User: The target is a phospholipase A2 from Didymodactylos carnosus: MYRPITDEMYLDFTHSRHFFQFGIMILSETHRNPLDYNDYGCHCGANRYSIQQEPLDDVDKCCQQHDLCYKQCTNVQIPQPSRYVYKATVVLNDIVCKDDQNTCGYKICMCDKQAAECFGKSKYNAEYKNYDIKKCTP

The starting binder is a nanobody: QVQLVESGGGLVQAGGSLRLSCAASGSDGKMDPMGWYRQAPGKQRDFLAVILESGSALYADSVKGRFTISRDNAKNTAYLQMNSLKVEDTAVYYCAADDEDDDGPVYWGQGTQVTVSS

Predicted starting complex, target first:
Amino acid sequence: MYRPITDEMYLDFTHSRHFFQFGIMILSETHRNPLDYNDYGCHCGANRYSIQQEPLDDVDKCCQQHDLCYKQCTNVQIPQPSRYVYKATVVLNDIVCKDDQNTCGYKICMCDKQAAECFGKSKYNAEYKNYDIKKCTP
Amino acid sequence: QVQLVESGGGLVQAGGSLRLSCAASGSDGKMDPMGWYRQAPGKQRDFLAVILESGSALYADSVKGRFTISRDNAKNTAYLQMNSLKVEDTAVYYCAADDEDDDGPVYWGQGTQVTVSS
Repeated sequence: MYRPITDEMYLDFTHSRHFFQFGIMILSETHRNPLDYNDYGCHCGANRYSIQQEPLDDVDKCCQQHDLCYKQCTNVQIPQPSRYVYKATVVLNDIVCKDDQNTCGYKICMCDKQAAECFGKSKYNAEYKNYDIKKCTP
Repeated sequence: QVQLVESGGGLVQAGGSLRLSCAASGSDGKMDPMGWYRQAPGKQRDFLAVILESGSALYADSVKGRFTISRDNAKNTAYLQMNSLKVEDTAVYYCAADDEDDDGPVYWGQGTQVTVSS
């Protein structure tokens, strides 16, 4: 007999704001404070789209890819992806994006899912937390 | 307008317990999710726990087993039971919540001070 499913095996955060949605994904995948992934390296954080420095490590690369992923919806009516509401759940340790696949809700959710999974596979280097972005030059 | 009011903070000796409350007012809808954060002087705000309307909860590893989040959906109120408190738990504790029925930002309380003395 296998172990029973824990409370973390099924979470429905379909109507949460992006702040909680992405944070829940990150917590679920990494077991780290989701805010650890803000202001990290050259690409993790607000207003990092113009930075052309090679990512400093795998976490930073996750953030670079996440920023690029969001660009597929930069021309939607909601200019800030962080304000975009989407439908998502966690089922058996898998993040499930539930909006119609043709919508930006689905696409932004998938961007967040991919970033959270990427963080979970990557070593966290505390030295890059609050990295001086002035050093992020090609 | 949704307002979140934290209460229950104060001074407590290490090893002691406190129960924080976060009451949401000004919404006809459900607050889902509700969460607790803290910020020590000179540090970034730190995630502690989040609870969904369903009662499902997630915890930061640093507080798992010592802190318990719960909610009363009828009162739109979340609670944080803090046991086995340590000096390093000293911080301002903030409640955050989302109103399921509006497009507004995540709501934050103004914080309640918890001080754990040795």

Where does it sit?

Advisor: Numbering each chain sequentially, it covers the target's F19, F20 and L27 with its own P33, Y37, F47, V50 and W108. Its CDR2 lies against target L11 and D12, while its acidic CDR3 surrounds target R17. Every structure and outcome here comes from computational prediction, not from experiment.

User: What do A96M and G104E do together?

Advisor: They are predicted to weaken binding. In CDR3, A96 only grazes target F20, and the G104 backbone hydrogen-bonds to target R17. Both substitutions add bulk, but the candidate has no reliable pose to show which matters.

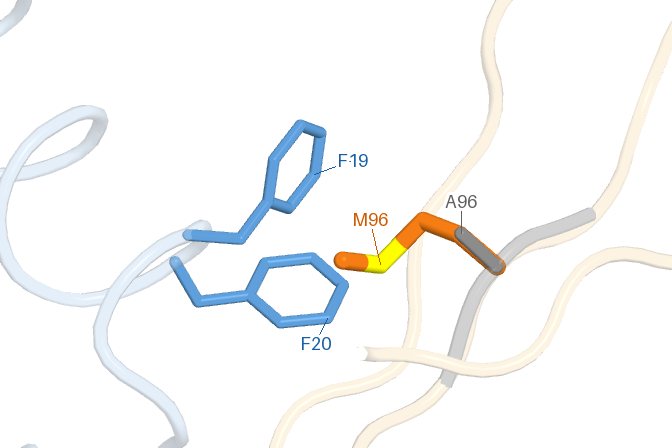
A96M overlaid on the earlier pose near target F19 and F20, with the old side chain gray, the new one orange and target residues blue. Dashes in these pictures mark polar contacts in a single prediction; the text goes by what most predictions agree on, which may be fewer bonds.

User: And G104D alone?

Advisor: It is a poorer predicted binder, and its placement is uncertain. Glycine allows backbone shapes that other residues resist, so aspartate may disturb the hydrogen bond to target R17 in this version of the loop.

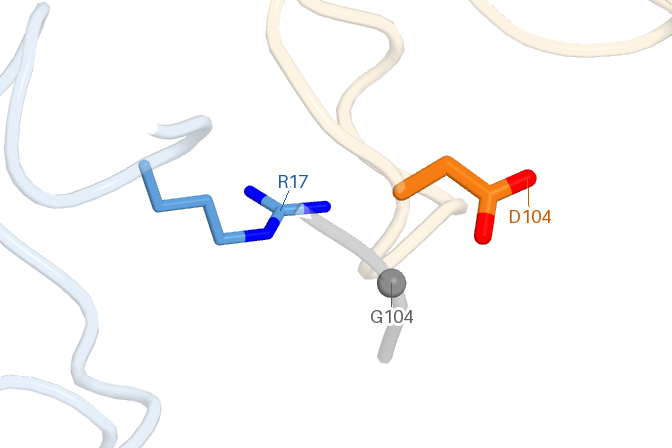
G104D beside target R17.

User: How about L52K with S56I in CDR2?

Advisor: The pair is predicted to diminish binding. L52 packs against target L11 and D12, while S56 brushes target Y10 and L11. Lysine puts a charge into a partly nonpolar contact, a plausible cost, though no dependable pose emerges and isoleucine could also contribute.

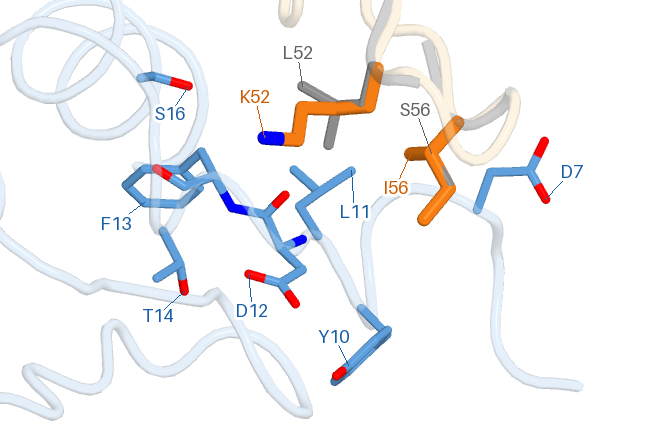
L52K and S56I overlaid on the earlier pose, near target Y10, L11, D12 and F13.

User: What if D103G accompanies G104D?

Advisor: This candidate is predicted to weaken binding. The original backbone at 103 and 104 hydrogen-bonds to target R83 and R17, respectively, and the altered binder cannot be placed with confidence. Moving the glycine one position earlier does not rescue G104D.

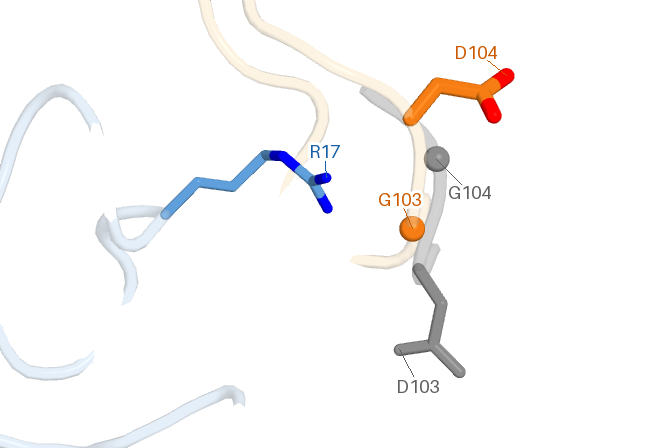
D103G and G104D with target R17.

User: What does Y59M do?

Advisor: It gives a poorer predicted binder, with no trustworthy pose. Y59 in CDR2 hardly reaches target L27, so its contacts don't explain the result.

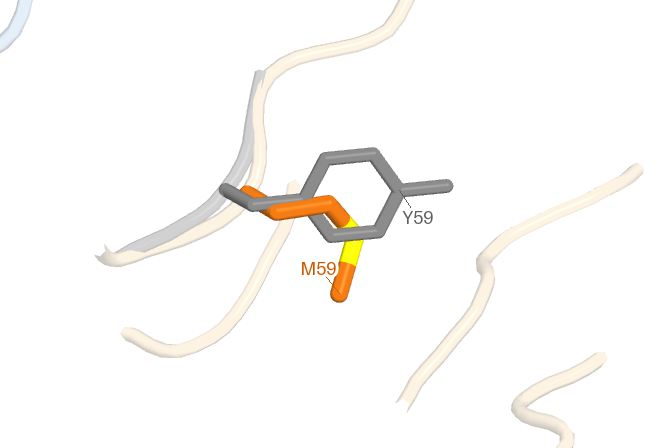
Y59M overlaid on the earlier pose, with no target residue close enough to draw.

User: And D102G?

Advisor: That is predicted to diminish binding. D102 in CDR3 holds target R17 through a salt bridge and a backbone hydrogen bond. Glycine removes the charge and loosens the loop, either of which might explain why the pose becomes uncertain.

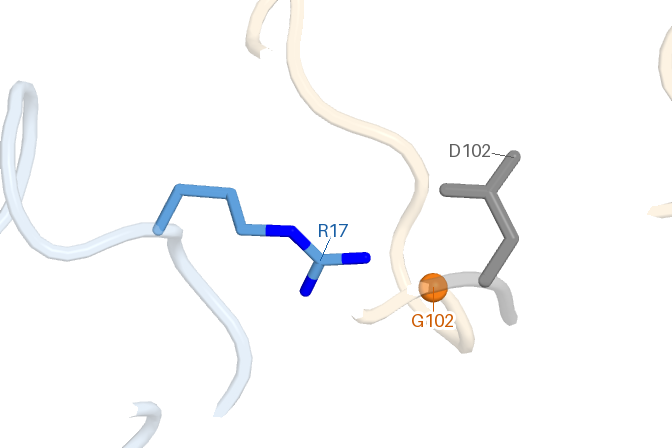
D102G overlaid on the earlier pose, beside target R17.

User: What about S56Q with A97V?

Advisor: Together they are predicted to strengthen binding, and this becomes the best design so far. The pose shifts. Position 56 trades a light touch on target Y10 and L11 for one on V90 through N93, and position 97 in CDR3 loses its faint contact with target F20.

Elsewhere, binder P33, Y37 and Q44 gain packing on target I24, F20 and L35, respectively. Binder V50 leaves F20, V106 leaves F19, and D102 loses its salt bridge. The benefit may come from the new seating, and neither substitution can be credited alone.

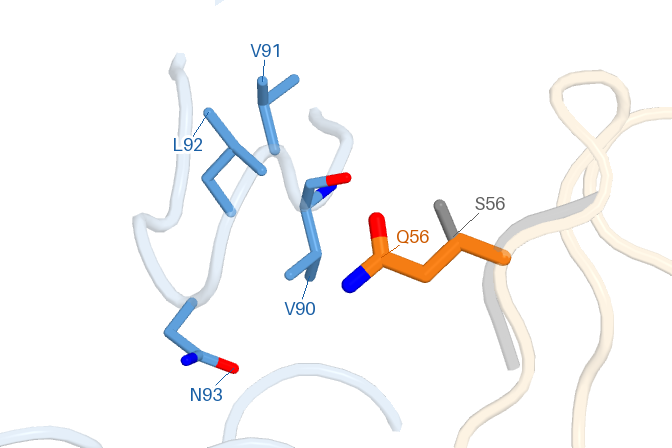
S56Q near target V90, V91, L92 and N93, with the old binder overlaid on the new pose.

User: On that new design, what does V50I do?

Advisor: It is predicted to weaken binding sharply. V50 in CDR2 now packs against target I24. Isoleucine is just one carbon larger, yet no credible pose results, which suggests little spare room.

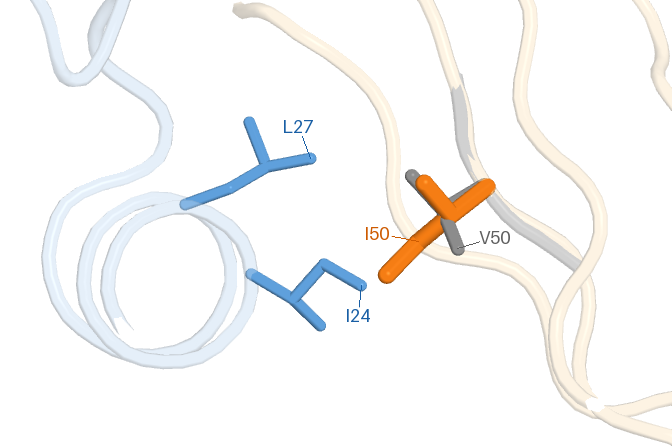
V50I overlaid on the earlier pose, near target I24 and L27.

User: How does Y59M fare alongside D101F?

Advisor: The candidate is a much poorer predicted binder and lacks a clear pose. Y59 only skims target L27 and H31, and D101 in CDR3 has no lasting target contact. The contacts offer no explanation, though Y59M was also unfavorable alone.

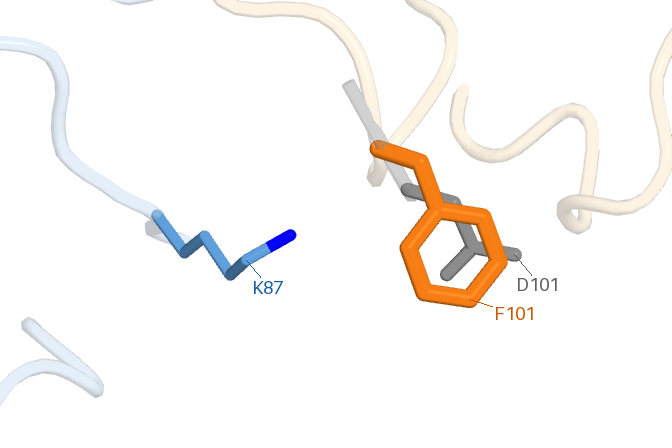
D101F overlaid on the earlier pose, near target K87.

User: And V50F with D103E?

Advisor: They are predicted to diminish binding greatly, leaving the placement unresolved. V50 rests on target I24, and D103 on target V85. A phenyl ring could crowd position 50, as isoleucine may have, but the longer acid at 103 could share the blame.

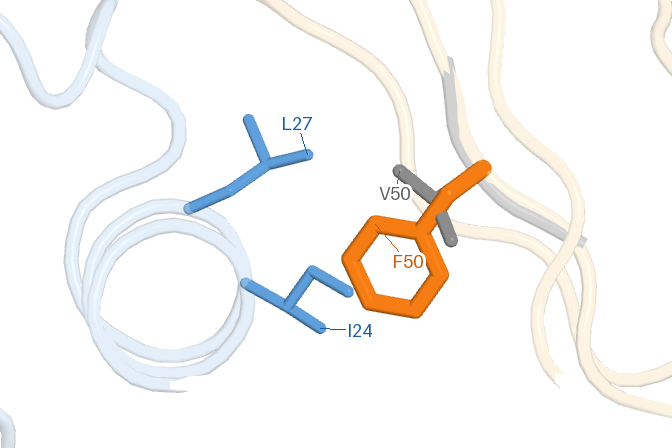
V50F overlaid on the earlier pose, near target I24 and L27.

User: What happens with L58A?

Advisor: It is predicted to boost binding greatly and is carried forward with S56Q and A97V. In CDR2, L58 packs on target L27 and S28, whereas A58 packs on target M9 and L11 in a shifted pose. Binder P33 exchanges target I24 for F13 and S16, Y37 moves from F20 to F19, and F47 loses F13.

The small methyl group probably lets CDR2 settle against the target's N-terminal stretch. Trimming a side chain can improve the fit of a whole surface.

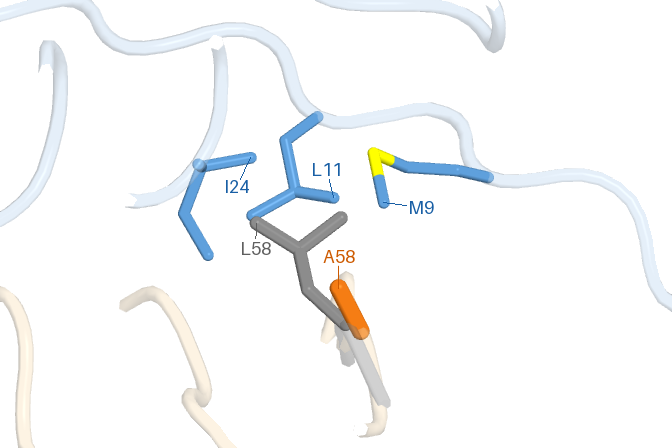
L58A near target M9, L11 and I24, with the old binder overlaid on the new pose.

User: From there, what about L52I with G104E?

Advisor: That is a far poorer predicted binder. L52 packs on target L11, D12 and F13, and the G104 backbone bonds to target R17, but neither replacement keeps a stable contact. The pose moves: binder Y37 gains target F20, but P33 loses F13, and Q44 loses both L35 and its hydrogen bond to K129. Isoleucine branches closer to the backbone than leucine and may fit badly, although its effect is not separated from glutamate's.

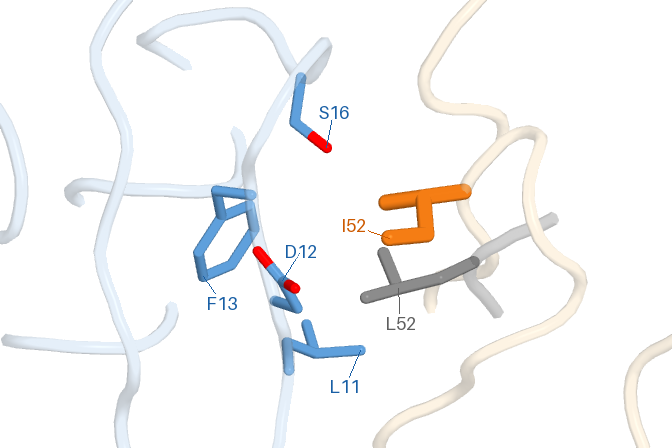
L52I with target L11, D12, F13 and S16.

User: What do D98S and D99E do?

Advisor: They are predicted to weaken binding severely, with no convincing pose. D98 in CDR3 forms a salt bridge with target R17, hydrogen-bonds to its backbone, and packs on R17 and F20. D99 scarcely meets R17. Losing the acid at 98 is therefore the likelier cause.

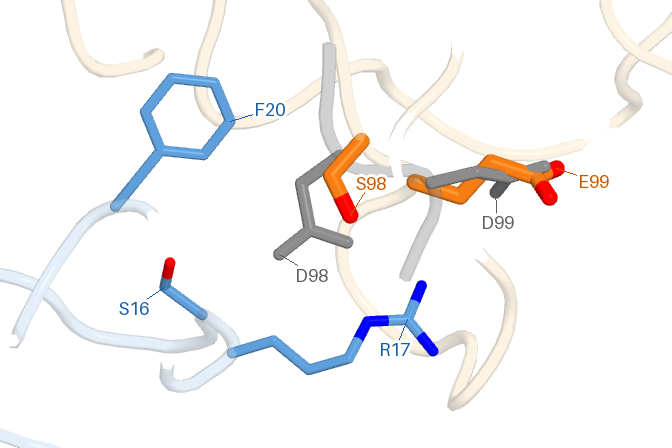
D98S and D99E overlaid on the earlier pose, near target S16, R17 and F20.

User: And Y59F with D98Y?

Advisor: This pair is also predicted to diminish binding greatly, and its pose is uncertain. Phenylalanine removes only a hydroxyl from a residue that grazes target L27. Tyrosine at 98 puts a large neutral ring where an acid meets target R17, which seems more disruptive, though neither is tested alone.

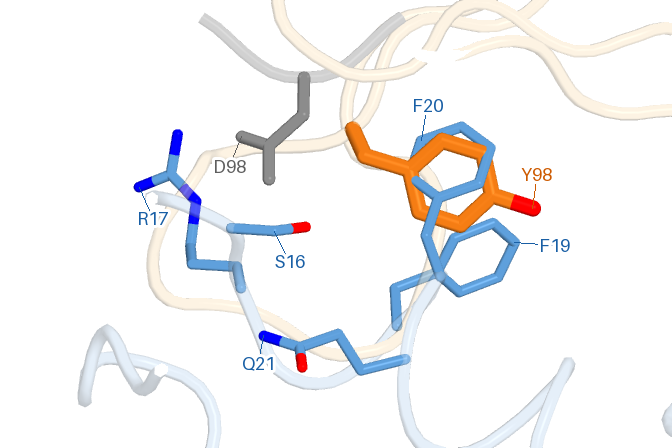
D98Y overlaid on the earlier pose, near target R17, F19 and F20.

User: How about D99S with D103S?

Advisor: Predicted binding is about the same, so the best design so far stays. Position 99 goes from brushing target R17 to bonding with it through the backbone, while 103 keeps a faint touch on R17 and loses one on target R83. Binder Y37 gains target F20 as V106 loses it. These peripheral acids appear dispensable.

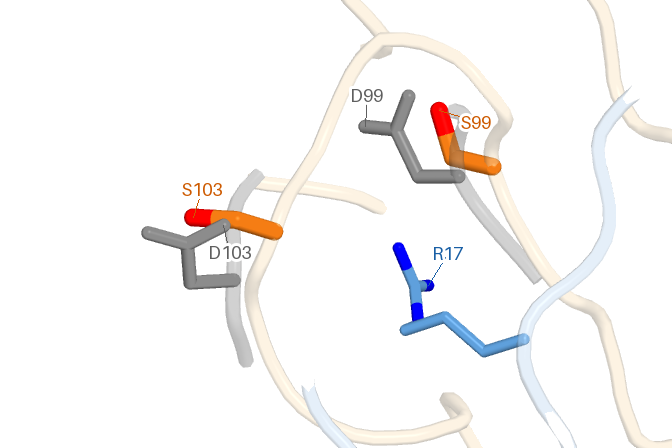
D99S and D103S with target R17.

User: What about L52Q with D98N?

Advisor: The result is a much poorer predicted binder that cannot be reliably placed. Glutamine makes the contact with target L11, D12 and F13 more polar. Asparagine keeps aspartate's shape but cannot form its salt bridge with target R17. Either could be responsible.

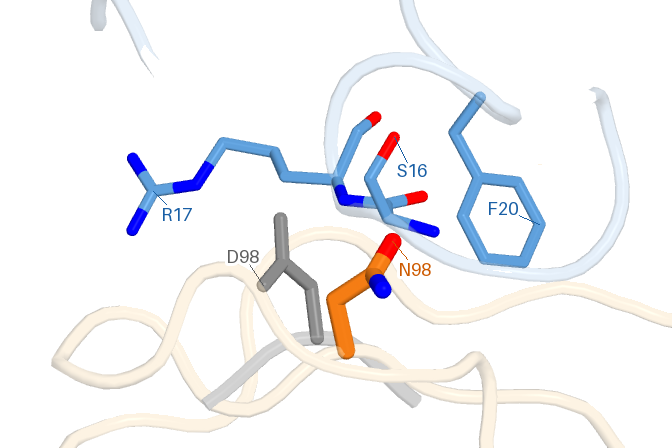
D98N overlaid on the earlier pose, near target S16, R17 and F20.

User: And D98E with G104D?

Advisor: They are predicted to strengthen binding, and both join the best design so far. E98 no longer makes the salt bridge, but it still packs on target R17 and F20 and now hydrogen-bonds to the backbone of R17, F19 and F20. The longer acid plausibly reaches backbone NH groups at the start of a helix, a favorable place for negative charge.

Position 104 loses its bond to R17, while the E100 backbone gains one. Binder Y37 picks up target F20, V106 releases it, and P33 leaves target S16. G104D was unfavorable in the starting design, so E98 is the likelier contributor, but it is never tested alone.

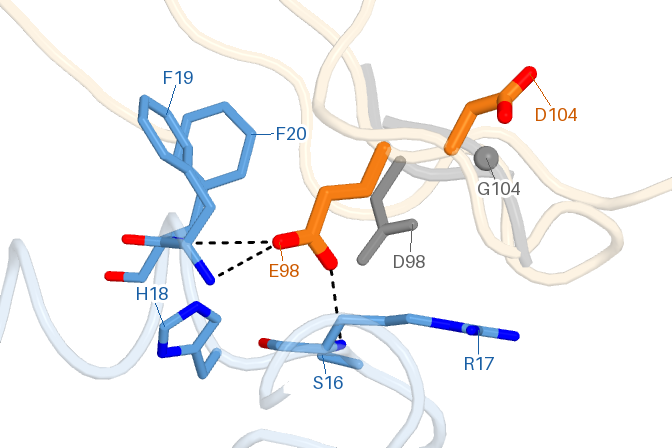
D98E and G104D with target R17, H18, F19 and F20.

User: What do V97L and E100K do to that design?

Advisor: They leave predicted binding essentially unchanged and are not kept. Position 97 skims target F20 either way, and K100 retains the backbone bond to target R17, which may be why reversing the charge is tolerated. Binder D32 gains a hydrogen bond to target T14, and E98 gains packing on F19 but loses its bond to the R17 backbone.

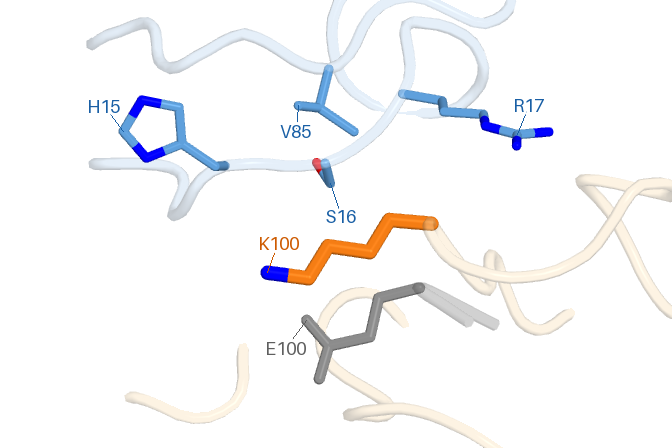
E100K with target H15, S16, R17 and V85.

User: Which design comes out best overall?

Advisor: The one carrying S56Q, L58A, A97V, D98E and G104D, a far better predicted binder than the start, with a confidently modelled interface: QVQLVESGGGLVQAGGSLRLSCAASGSDGKMDPMGWYRQAPGKQRDFLAVILESGQAAYADSVKGRFTISRDNAKNTAYLQMNSLKVEDTAVYYCAVEDEDDDDPVYWGQGTQVTVSS

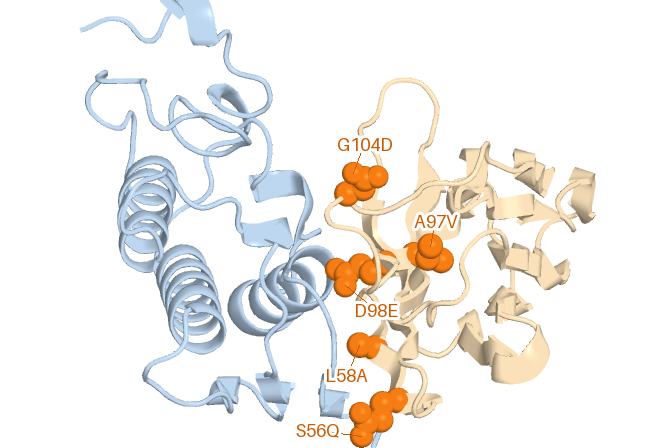
The whole final complex, with the target pale blue, the binder pale orange and side chains that differ from the start as orange spheres.

User: So what does this target want from a binder?

Advisor: The predictions favor nonpolar cover for target F19, F20, I24 and L27, supplied by binder P33, Y37, F47, V50, V106 and W108. At the edge, framework residues 44 to 47 hydrogen-bond with target N33, D36 and K129. These contacts recur in the models, though of these positions only 50 is varied.

Along target M9 to F13, they favor a closely fitting CDR2, with a small alanine at 58, the clearest single gain, and leucine at 52. Glutamine at 56 ends up packing on target Y10 and L11 and bonding to the D12 backbone. Around target R17 to F20, they favor an acid at binder 98, with glutamate in the best design, supported by backbone bonds from 100 and 102.

They disfavor enlarging V50 or replacing L52, Y59 or the acid at 98, although much of that evidence comes from paired substitutions. D102G is unfavorable in the starting design, and the effect of changing 104 depends on context. The charges at 99, 100 and 103 appear to matter much less.